The target is the molybdopterin synthase sulfur carrier subunit from Actinomycetota.

Target sequence: MQISYYAGAADAAGLETEQLDADQLTVTELIGMLGTLHDGLAPVLTRCSLLVDGQRVDDPEELISAGSRIDVLPPFAGG

Starting antibody Fv, with heavy (HC) and light (LC) chains each numbered sequentially: VH: QVQLKQSGPGLVQPGGSLSITCTVSGFSLTNYFAHWVRQSPGKGLEWLGVILPGGNTKYNTPFTSRLSINKDNSKSQVFFKMNSLQSNDTAIYYCARDSRPYVPVEAYWGQGTLVTVSA VL: DIQMTQSPVILSVSPGERVSFSCRASQSVLYVLHWYQQRTNGSPRLLIKYAKTLVSGIPSRFSGSGSGTDFTLSINSVESEDIADYYCQQTLYGPFTFGAGTKLELK

Folding the sequences together gives this model.
């Protein structure tokens, strides 16, 4: 799966994109993984939105395919 | 079935070094996090560090100067080494591995290695 | 570091009773919290991962709930084999911290 970080999330992760050879994950497994890979990212993740293949995911048990594209977006300002 | 087998108990002199080998049977370590945790009467369960799938390590801050975690994916082994042990390092030391690749949860635990630091 | 506060320190119950274990994080850990059982002389055993997901092989009488800072492990009908210490752990913020535990004992 490919992960892209935006704005404050990119600053916290220390990179803008990365590729991981992970199996299918739940949303909460992905969050735990990202916080483990990038120490500075965990505080920011509590306020970020996650897009999976362009669609926002909110259900912690929703499954994410191994080949998915993930976008980590900080809070939206103004619309 | 995934099993983690740790090398046997240790008696360490103050200032000495501790080495524990954790042998994992099952899937490759290449895509797994491997954790080390200890348990003592004074501090309970204390996470010590993790080796990431790519081989990088993260250590709990008090241990960064004296702890080294390594792995050999071809032998399915994780190696724990800690230097400069003192009496308050007396504890049971555990290795633990994820249930799934890239999921950093201690799902499978070794049997523990009792380490006693005494003069 | 994230502090994990478990309460009470000891739970005394009769077989068949429902029991609940409390775990509170010093700041939000979202759902990234896990529950472990440890019997005397045993290694920790993962019961619940990510707040509410029951691990394969764990009896269905165990359940987890909560998110953010407040989490609960429940046993809906305690059996004698459930006598153990119970720990929560967060794995969102390194270092991955454990609570001090709650001891479950029979009355």
């Amino acid at each position: 799966m490919q992960i892209s970080y935006y704005a404050g999330a990119a600053d916290a992760a220390g990179l803008e994109t990365e590729q991981l050879d992970a199996d299918q994950l739940t949303v909460t497994e992905l969050i735990g993984m990202l916080g483990t890979l990038h120490d500075g990212l965990a505080p920011v993740l509590t306020r970020c939105s996650l897009l999976v293949d362009g669609q926002r995911v909110d259900d912690p048990e929703e499954l994410i395919s191994a080949g998915s594209r993930i976008d980590v977006l900080p809070p939206f300002a103004g619309g | 079935q995934v099993q983690l087998k740790q090398s046997g108990p240790g008696l360490v002199q103050p200032g000495g070094s501790l080495s524990i080998t954790c042998t994992v049977s099952g899937f490759s370590l290449t895509n797994y996090f491997a954790h080390w945790v200890r348990q003592s009467p004074g501090k309970g369960l204390e996470w010590l560090g993790v080796i990431l799938p790519g081989g990088n390590t993260k250590y709990n801050t008090p241990f960064t100067s004296r702890l080294s975690i390594n792995k050999d994916n071809s032998k399915s082994q994780v190696f724990f080494k800690m230097n400069s042990l003192q009496s308050n390092d007396t504890a049971i030391y555990y290795c633990a591995r994820d249930s799934r690749p890239y999921v950093p949860v201690e799902a499978y635990w070794g049997q523990g290695t009792l380490v006693t630091v005494s003069a | 570091d994230i502090q994990m506060t478990q309460s009470p320190v000891i739970l005394s119950v009769s077989p068949g009773e429902r029991v609940s274990f409390s775990c509170r994080a010093s700041q939000s850990v979202l759902y990234v919290l896990h529950w472990y059982q440890q019997r005397t002389n045993g290694s920790p055993r993962l019961l619940i991962k990510y707040a509410k997901t029951l691990v394969s092989g764990i009896p269905s009488r165990f359940s987890g709930s909560g998110s953010g800072t407040d989490f609960t492990l429940s046993i809906n009908s305690v059996e004698s084999e459930d006598i153990a210490d119970y720990y929560c752990q967060q794995t969102l913020y390194g270092p991955f911290t454990f609570g001090a535990g709650t001891k479950l004992e029979l009355k």

All structures and binding effects described here come from computation rather than measurement.

The first candidate mutates HC Val103 to Thr in CDR-H3. Of the starting design and this variant, the better predicted binder is the starting design, which remains the current lead. Both side chains rest against target Glu29, but with Thr, LC Lys52 loses its packing against target Glu61. Exchanging a methyl group for a hydroxyl may add a desolvation cost that no new hydrogen bond repays.

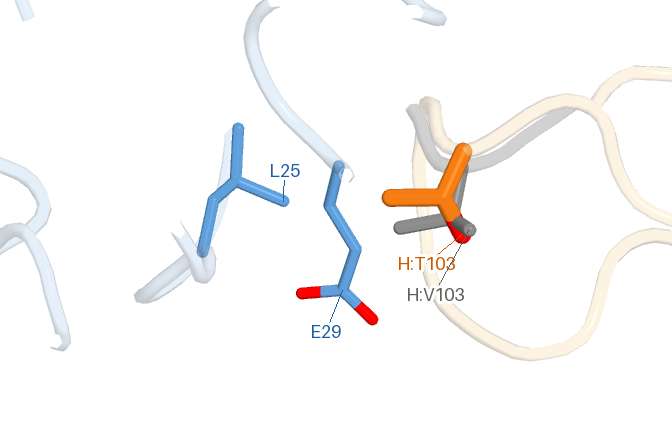
HC Val103 to Thr near target Leu25 and Glu29, with the old side chain gray, the new one orange and target residues blue. Here and below, any dashes link polar atoms that lie close in one sampled model; the text counts only contacts that most of the models share.

Computationally, the candidate carrying LC Tyr93 to Phe, in CDR-L3, compares favorably with the current lead and replaces it. Either ring lies against the helical target residues Ala42 and Pro43, so the contacts do not explain the gain. This nonpolar patch plausibly suits a ring without a hydroxyl.

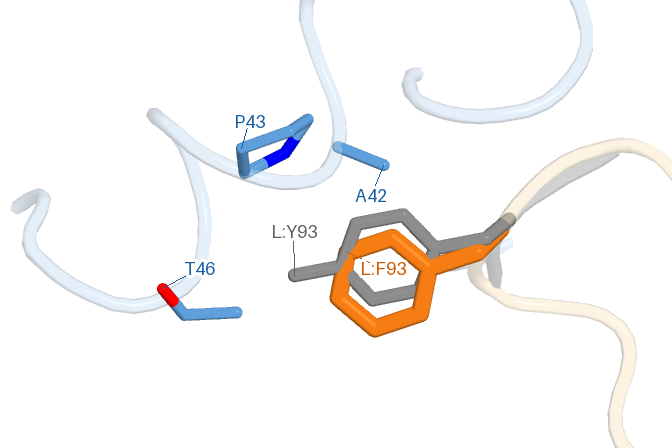
LC Tyr93 to Phe beside target Ala42, Pro43 and Thr46.

For HC Phe33 to Met, in CDR-H1, predicted binding is down, and the mutation is not kept. Phe touches target Thr36 and Leu37, whereas Met reaches only Thr36. HC Arg100 gains packing against target Glu29, but HC Tyr102 loses target Asp21 and Ala22. The broad ring appears to cover this helical surface better than a flexible chain.

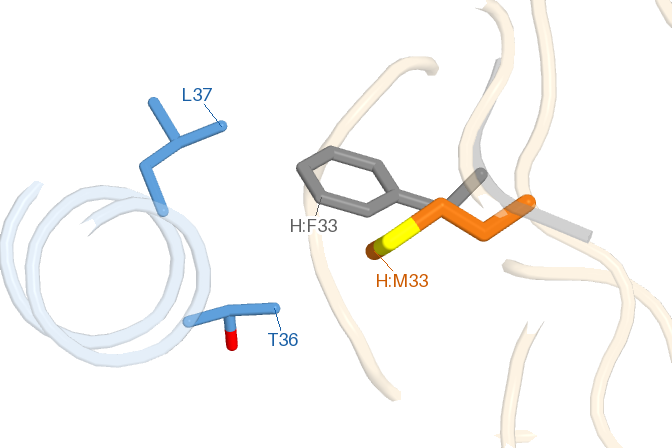
HC Phe33 to Met beside target Thr36 and Leu37.

The next candidate combines HC Lys58 to His, HC Pro104 to Ile, LC Tyr31 to Ile and LC Phe93 to Met. The predicted effect is strongly destabilizing for binding, and the current lead stands. In the lead, these positions respectively contact target Asp39 (through a salt bridge), Gly32, Met33 and Thr36, Pro60, and Ala42 and Pro43. The variant cannot be placed reliably on the target, and no single mutation can be blamed.

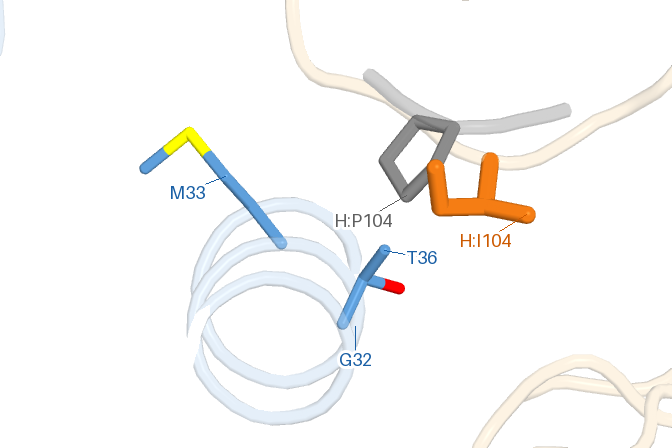
HC Pro104 to Ile, one of this candidate's mutations, with target Gly32, Met33 and Thr36.

LC Gly94 to Ile alters CDR-L3. Of the current lead and this variant, the better predicted binder is the variant, which becomes the lead. Gly makes no consistent contact, while Ile meets target Thr36 and Asp39. Filling this space with a branched nonpolar side chain seems to outweigh the loss of a salt bridge between LC Lys49 and target Glu29.

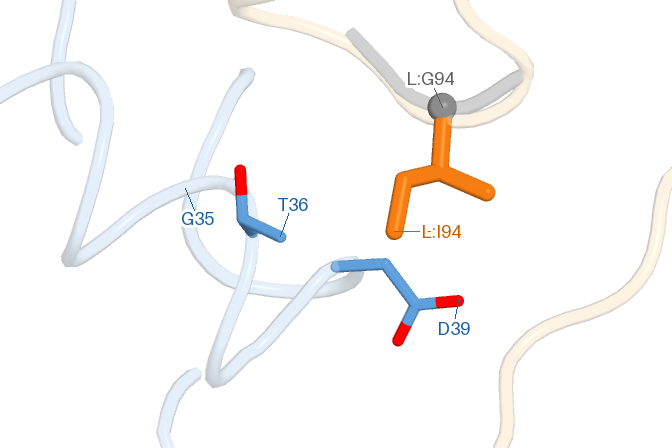
LC Gly94 to Ile near target Gly35, Thr36 and Asp39.

HC Phe33 to Met is then tested with LC Ile94 present. Computationally, it compares unfavorably with the current lead and is dropped. Met again keeps target Thr36 and gives up Leu37, and HC Arg100 again gains packing against target Glu29. Here HC Pro104 also loses target Met33, suggesting that the ring helps support neighboring contacts.

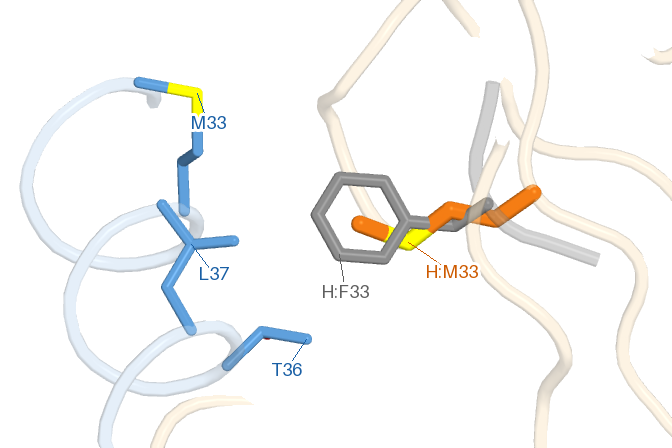
HC Phe33 to Met with target Met33, Thr36 and Leu37.

For LC Tyr50 to Val, in CDR-L2, predicted binding is sharply down, so Tyr stays. Tyr spans the helical target residues Thr28 and Glu29, but Val touches only Thr28. LC Tyr31 picks up target Thr28 and LC Lys49 regains its salt bridge to target Glu29, yet these apparently cannot replace the reach of the ring.

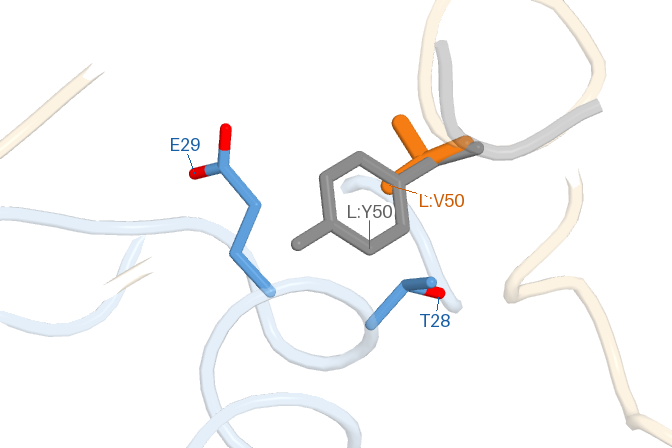
LC Tyr50 to Val beside target Thr28 and Glu29.

LC Tyr31 to Glu, in CDR-L1, is predicted to be neutral for binding, leaving the current lead unchanged. Both residues touch Pro60 in a target loop, which suggests that this contact does not need a ring. Elsewhere, HC Asn31 gains a hydrogen bond to target Asp21 and HC Pro101 gains contact with target Asp23, while LC Phe93 loses target Thr46.

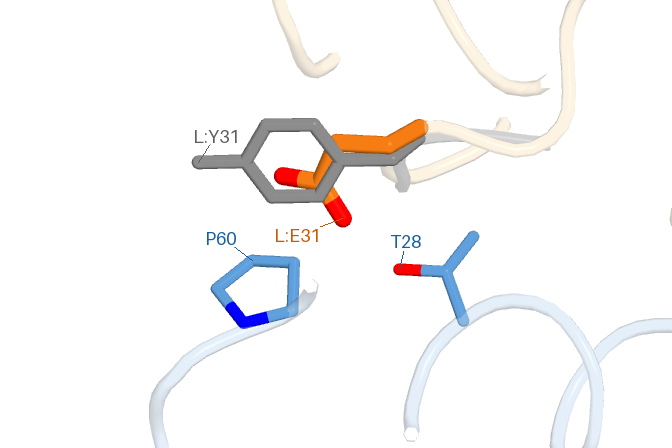
LC Tyr31 to Glu near target Thr28 and Pro60.

Another candidate mutates HC Phe33 to Leu. Of the two designs, the current lead is the better predicted binder and is retained. Leu only grazes target Thr36 and misses Leu37. HC Tyr102 also loses target Ala22, and HC Pro104 loses target Met33. As with Met, nonpolar character alone seems insufficient to stand in for the ring in this setting.

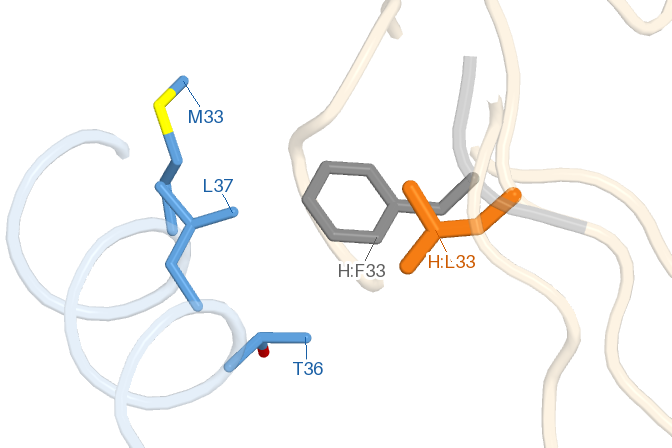
HC Phe33 to Leu with target Met33, Thr36 and Leu37.

Computationally, the candidate carrying HC Pro104 to Leu, in CDR-H3, binds comparably to the current lead and is not adopted. Leu preserves the contacts with target Met33 and Thr36, while HC Phe33 trades target Thr36 for target Met33. The site appears to accept a larger aliphatic group without benefiting from it.

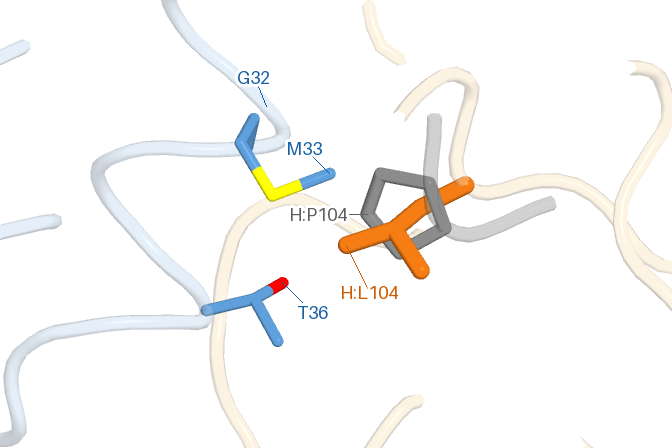
HC Pro104 to Leu against target Gly32, Met33 and Thr36.

For the combination of LC Leu30 to Gly, LC Tyr50 to Lys, LC Phe93 to Leu and LC Ile94 to Val, predicted binding is far down, and the current lead holds. No dependable binding geometry emerges. The original residues respectively cover target Ile31 and Thr46, Thr28 and Glu29, Ala42, Pro43 and Thr46, and Thr36 and Asp39. Removing so much nonpolar surface at once is a likely cause, but the individual effects cannot be separated.

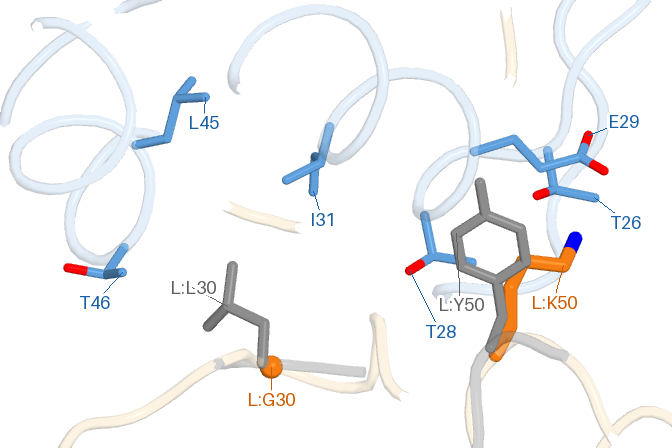
LC Tyr50 to Lys and LC Leu30 to Gly, laid onto the earlier design's pose, with target Thr28, Glu29, Ile31 and Thr46.

LC Leu92 to Ser, in CDR-L3, is predicted to be strongly destabilizing for binding and is discarded. Leu sits against target Ile31 and Ala42, whereas the Ser variant has no trustworthy placement on the target. That one small polar replacement has this effect suggests that Leu92 is a hydrophobic anchor.

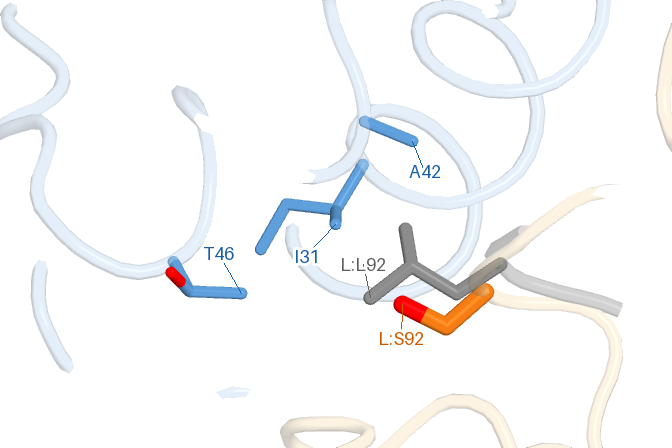
LC Leu92 to Ser near target Ile31, Ala42 and Thr46.

The next candidate combines HC Phe33 to Met, HC Ser99 to Ala, HC Pro104 to Val and LC Tyr31 to Glu. Of this variant and the current lead, the better predicted binder is the variant, and all four mutations are carried forward. HC Met33 touches target Thr36 but not Leu37, and HC position 99 makes no stable contact as either Ser or Ala. HC Val104 keeps target Met33 and Thr36, LC Glu31 keeps target Pro60, and LC Lys52 loses its packing against target Glu61. These contacts do not account for the gain. Since HC Met33 was unfavorable alone and LC Glu31 neutral, the CDR-H3 mutations or an interplay among the four may be responsible.

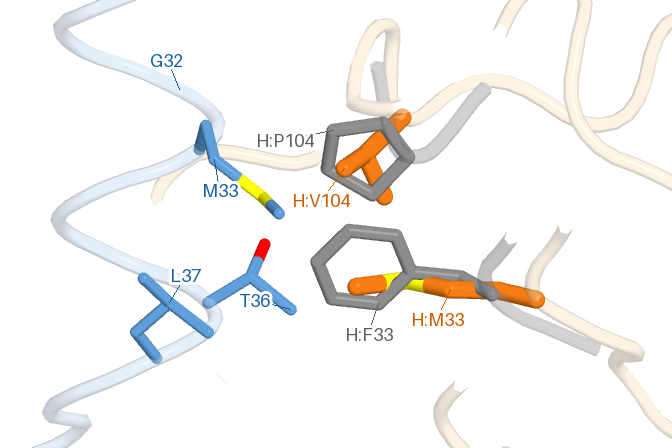
HC Pro104 to Val and HC Phe33 to Met with target Gly32, Met33, Thr36 and Leu37.

Computationally, the candidate carrying HC Lys58 to His, in CDR-H2, compares very unfavorably with the current lead, so Lys is kept. Lys lies against target Leu37, hydrogen-bonds to its backbone and forms a salt bridge with target Asp39. His hydrogen-bonds to the backbone of target Thr36 and touches Asp39 without a salt bridge, probably because it is shorter and mostly uncharged. LC Leu30, Val32 and Leu92 also lose their respective contacts with target Thr46, Gly32 and Ile31.

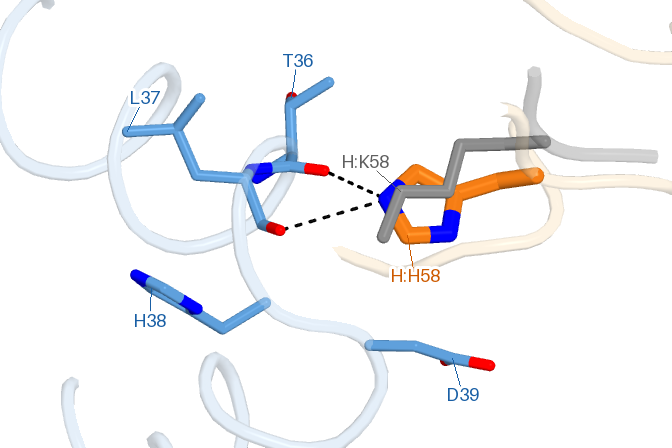
HC Lys58 to His with target Thr36, Leu37, His38 and Asp39.

For the reversion of HC Val104 to Pro, predicted binding is sharply down, and the current lead keeps Val. Pro retains target Thr36 but contacts Gly32 in place of Met33, and LC Leu92 loses target Ile31. New packing of HC Arg100 against target Glu29, and packing and a salt bridge between LC Lys52 and target Glu61, do not compensate. This isolates Val104 as important in the present background, perhaps because it keeps hold of target Met33, which Pro also lost in the preceding Met and Leu tests at HC position 33.

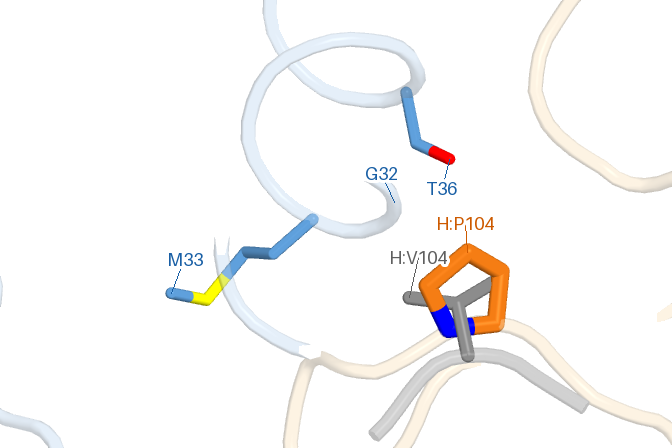
HC Val104 to Pro against target Gly32, Met33 and Thr36.

The best design overall carries HC Phe33 to Met, Ser99 to Ala and Pro104 to Val, together with LC Tyr31 to Glu, Tyr93 to Phe and Gly94 to Ile. It is predicted to bind far better than the starting design, with a confidently modelled interface.

Final sequence: VH: QVQLKQSGPGLVQPGGSLSITCTVSGFSLTNYMAHWVRQSPGKGLEWLGVILPGGNTKYNTPFTSRLSINKDNSKSQVFFKMNSLQSNDTAIYYCARDARPYVVVEAYWGQGTLVTVSA VL: DIQMTQSPVILSVSPGERVSFSCRASQSVLEVLHWYQQRTNGSPRLLIKYAKTLVSGIPSRFSGSGSGTDFTLSINSVESEDIADYYCQQTLFIPFTFGAGTKLELK

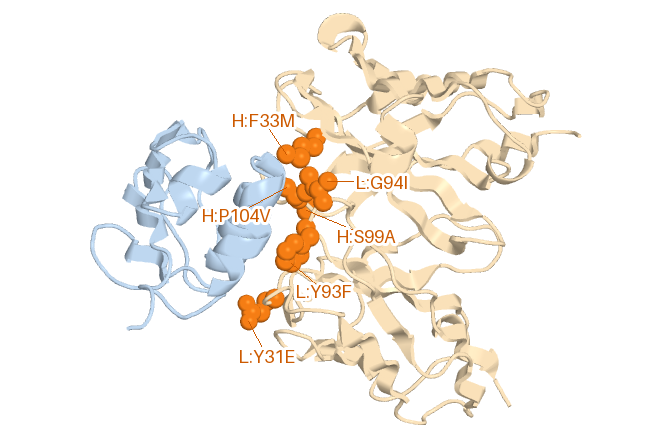
The whole final complex, with the target pale blue, the binder pale orange and side chains that differ from the start as orange spheres.

Against this target, the predictions favor nonpolar coverage of the helical surface, supported by well-placed positive charges. In the LC, they favor Leu92 against target Ile31 and Ala42, Phe93 over target Ala42 and Pro43, Ile94 against target Thr36 and Asp39, and Tyr50 across target Thr28 and Glu29. In the HC, they favor a long, cationic Lys58 reaching target Asp39 and Val rather than Thr at position 103. HC Arg100 forms a salt bridge with target Glu29 and HC Tyr102 covers target Asp21, Ala22 and Met33, although neither was varied.

Some preferences depend on context. As single changes, Met and Leu fare worse than Phe at HC position 33, but Met is accommodated in the combination that includes HC Val104, where Val against target Met33 and Thr36 is strongly preferred to Pro. LC position 31 accepts either Tyr or Glu. The predictions argue against a small polar residue at LC 92, a short side chain at LC 50, His in place of HC Lys58, and trimming several nonpolar LC contacts together.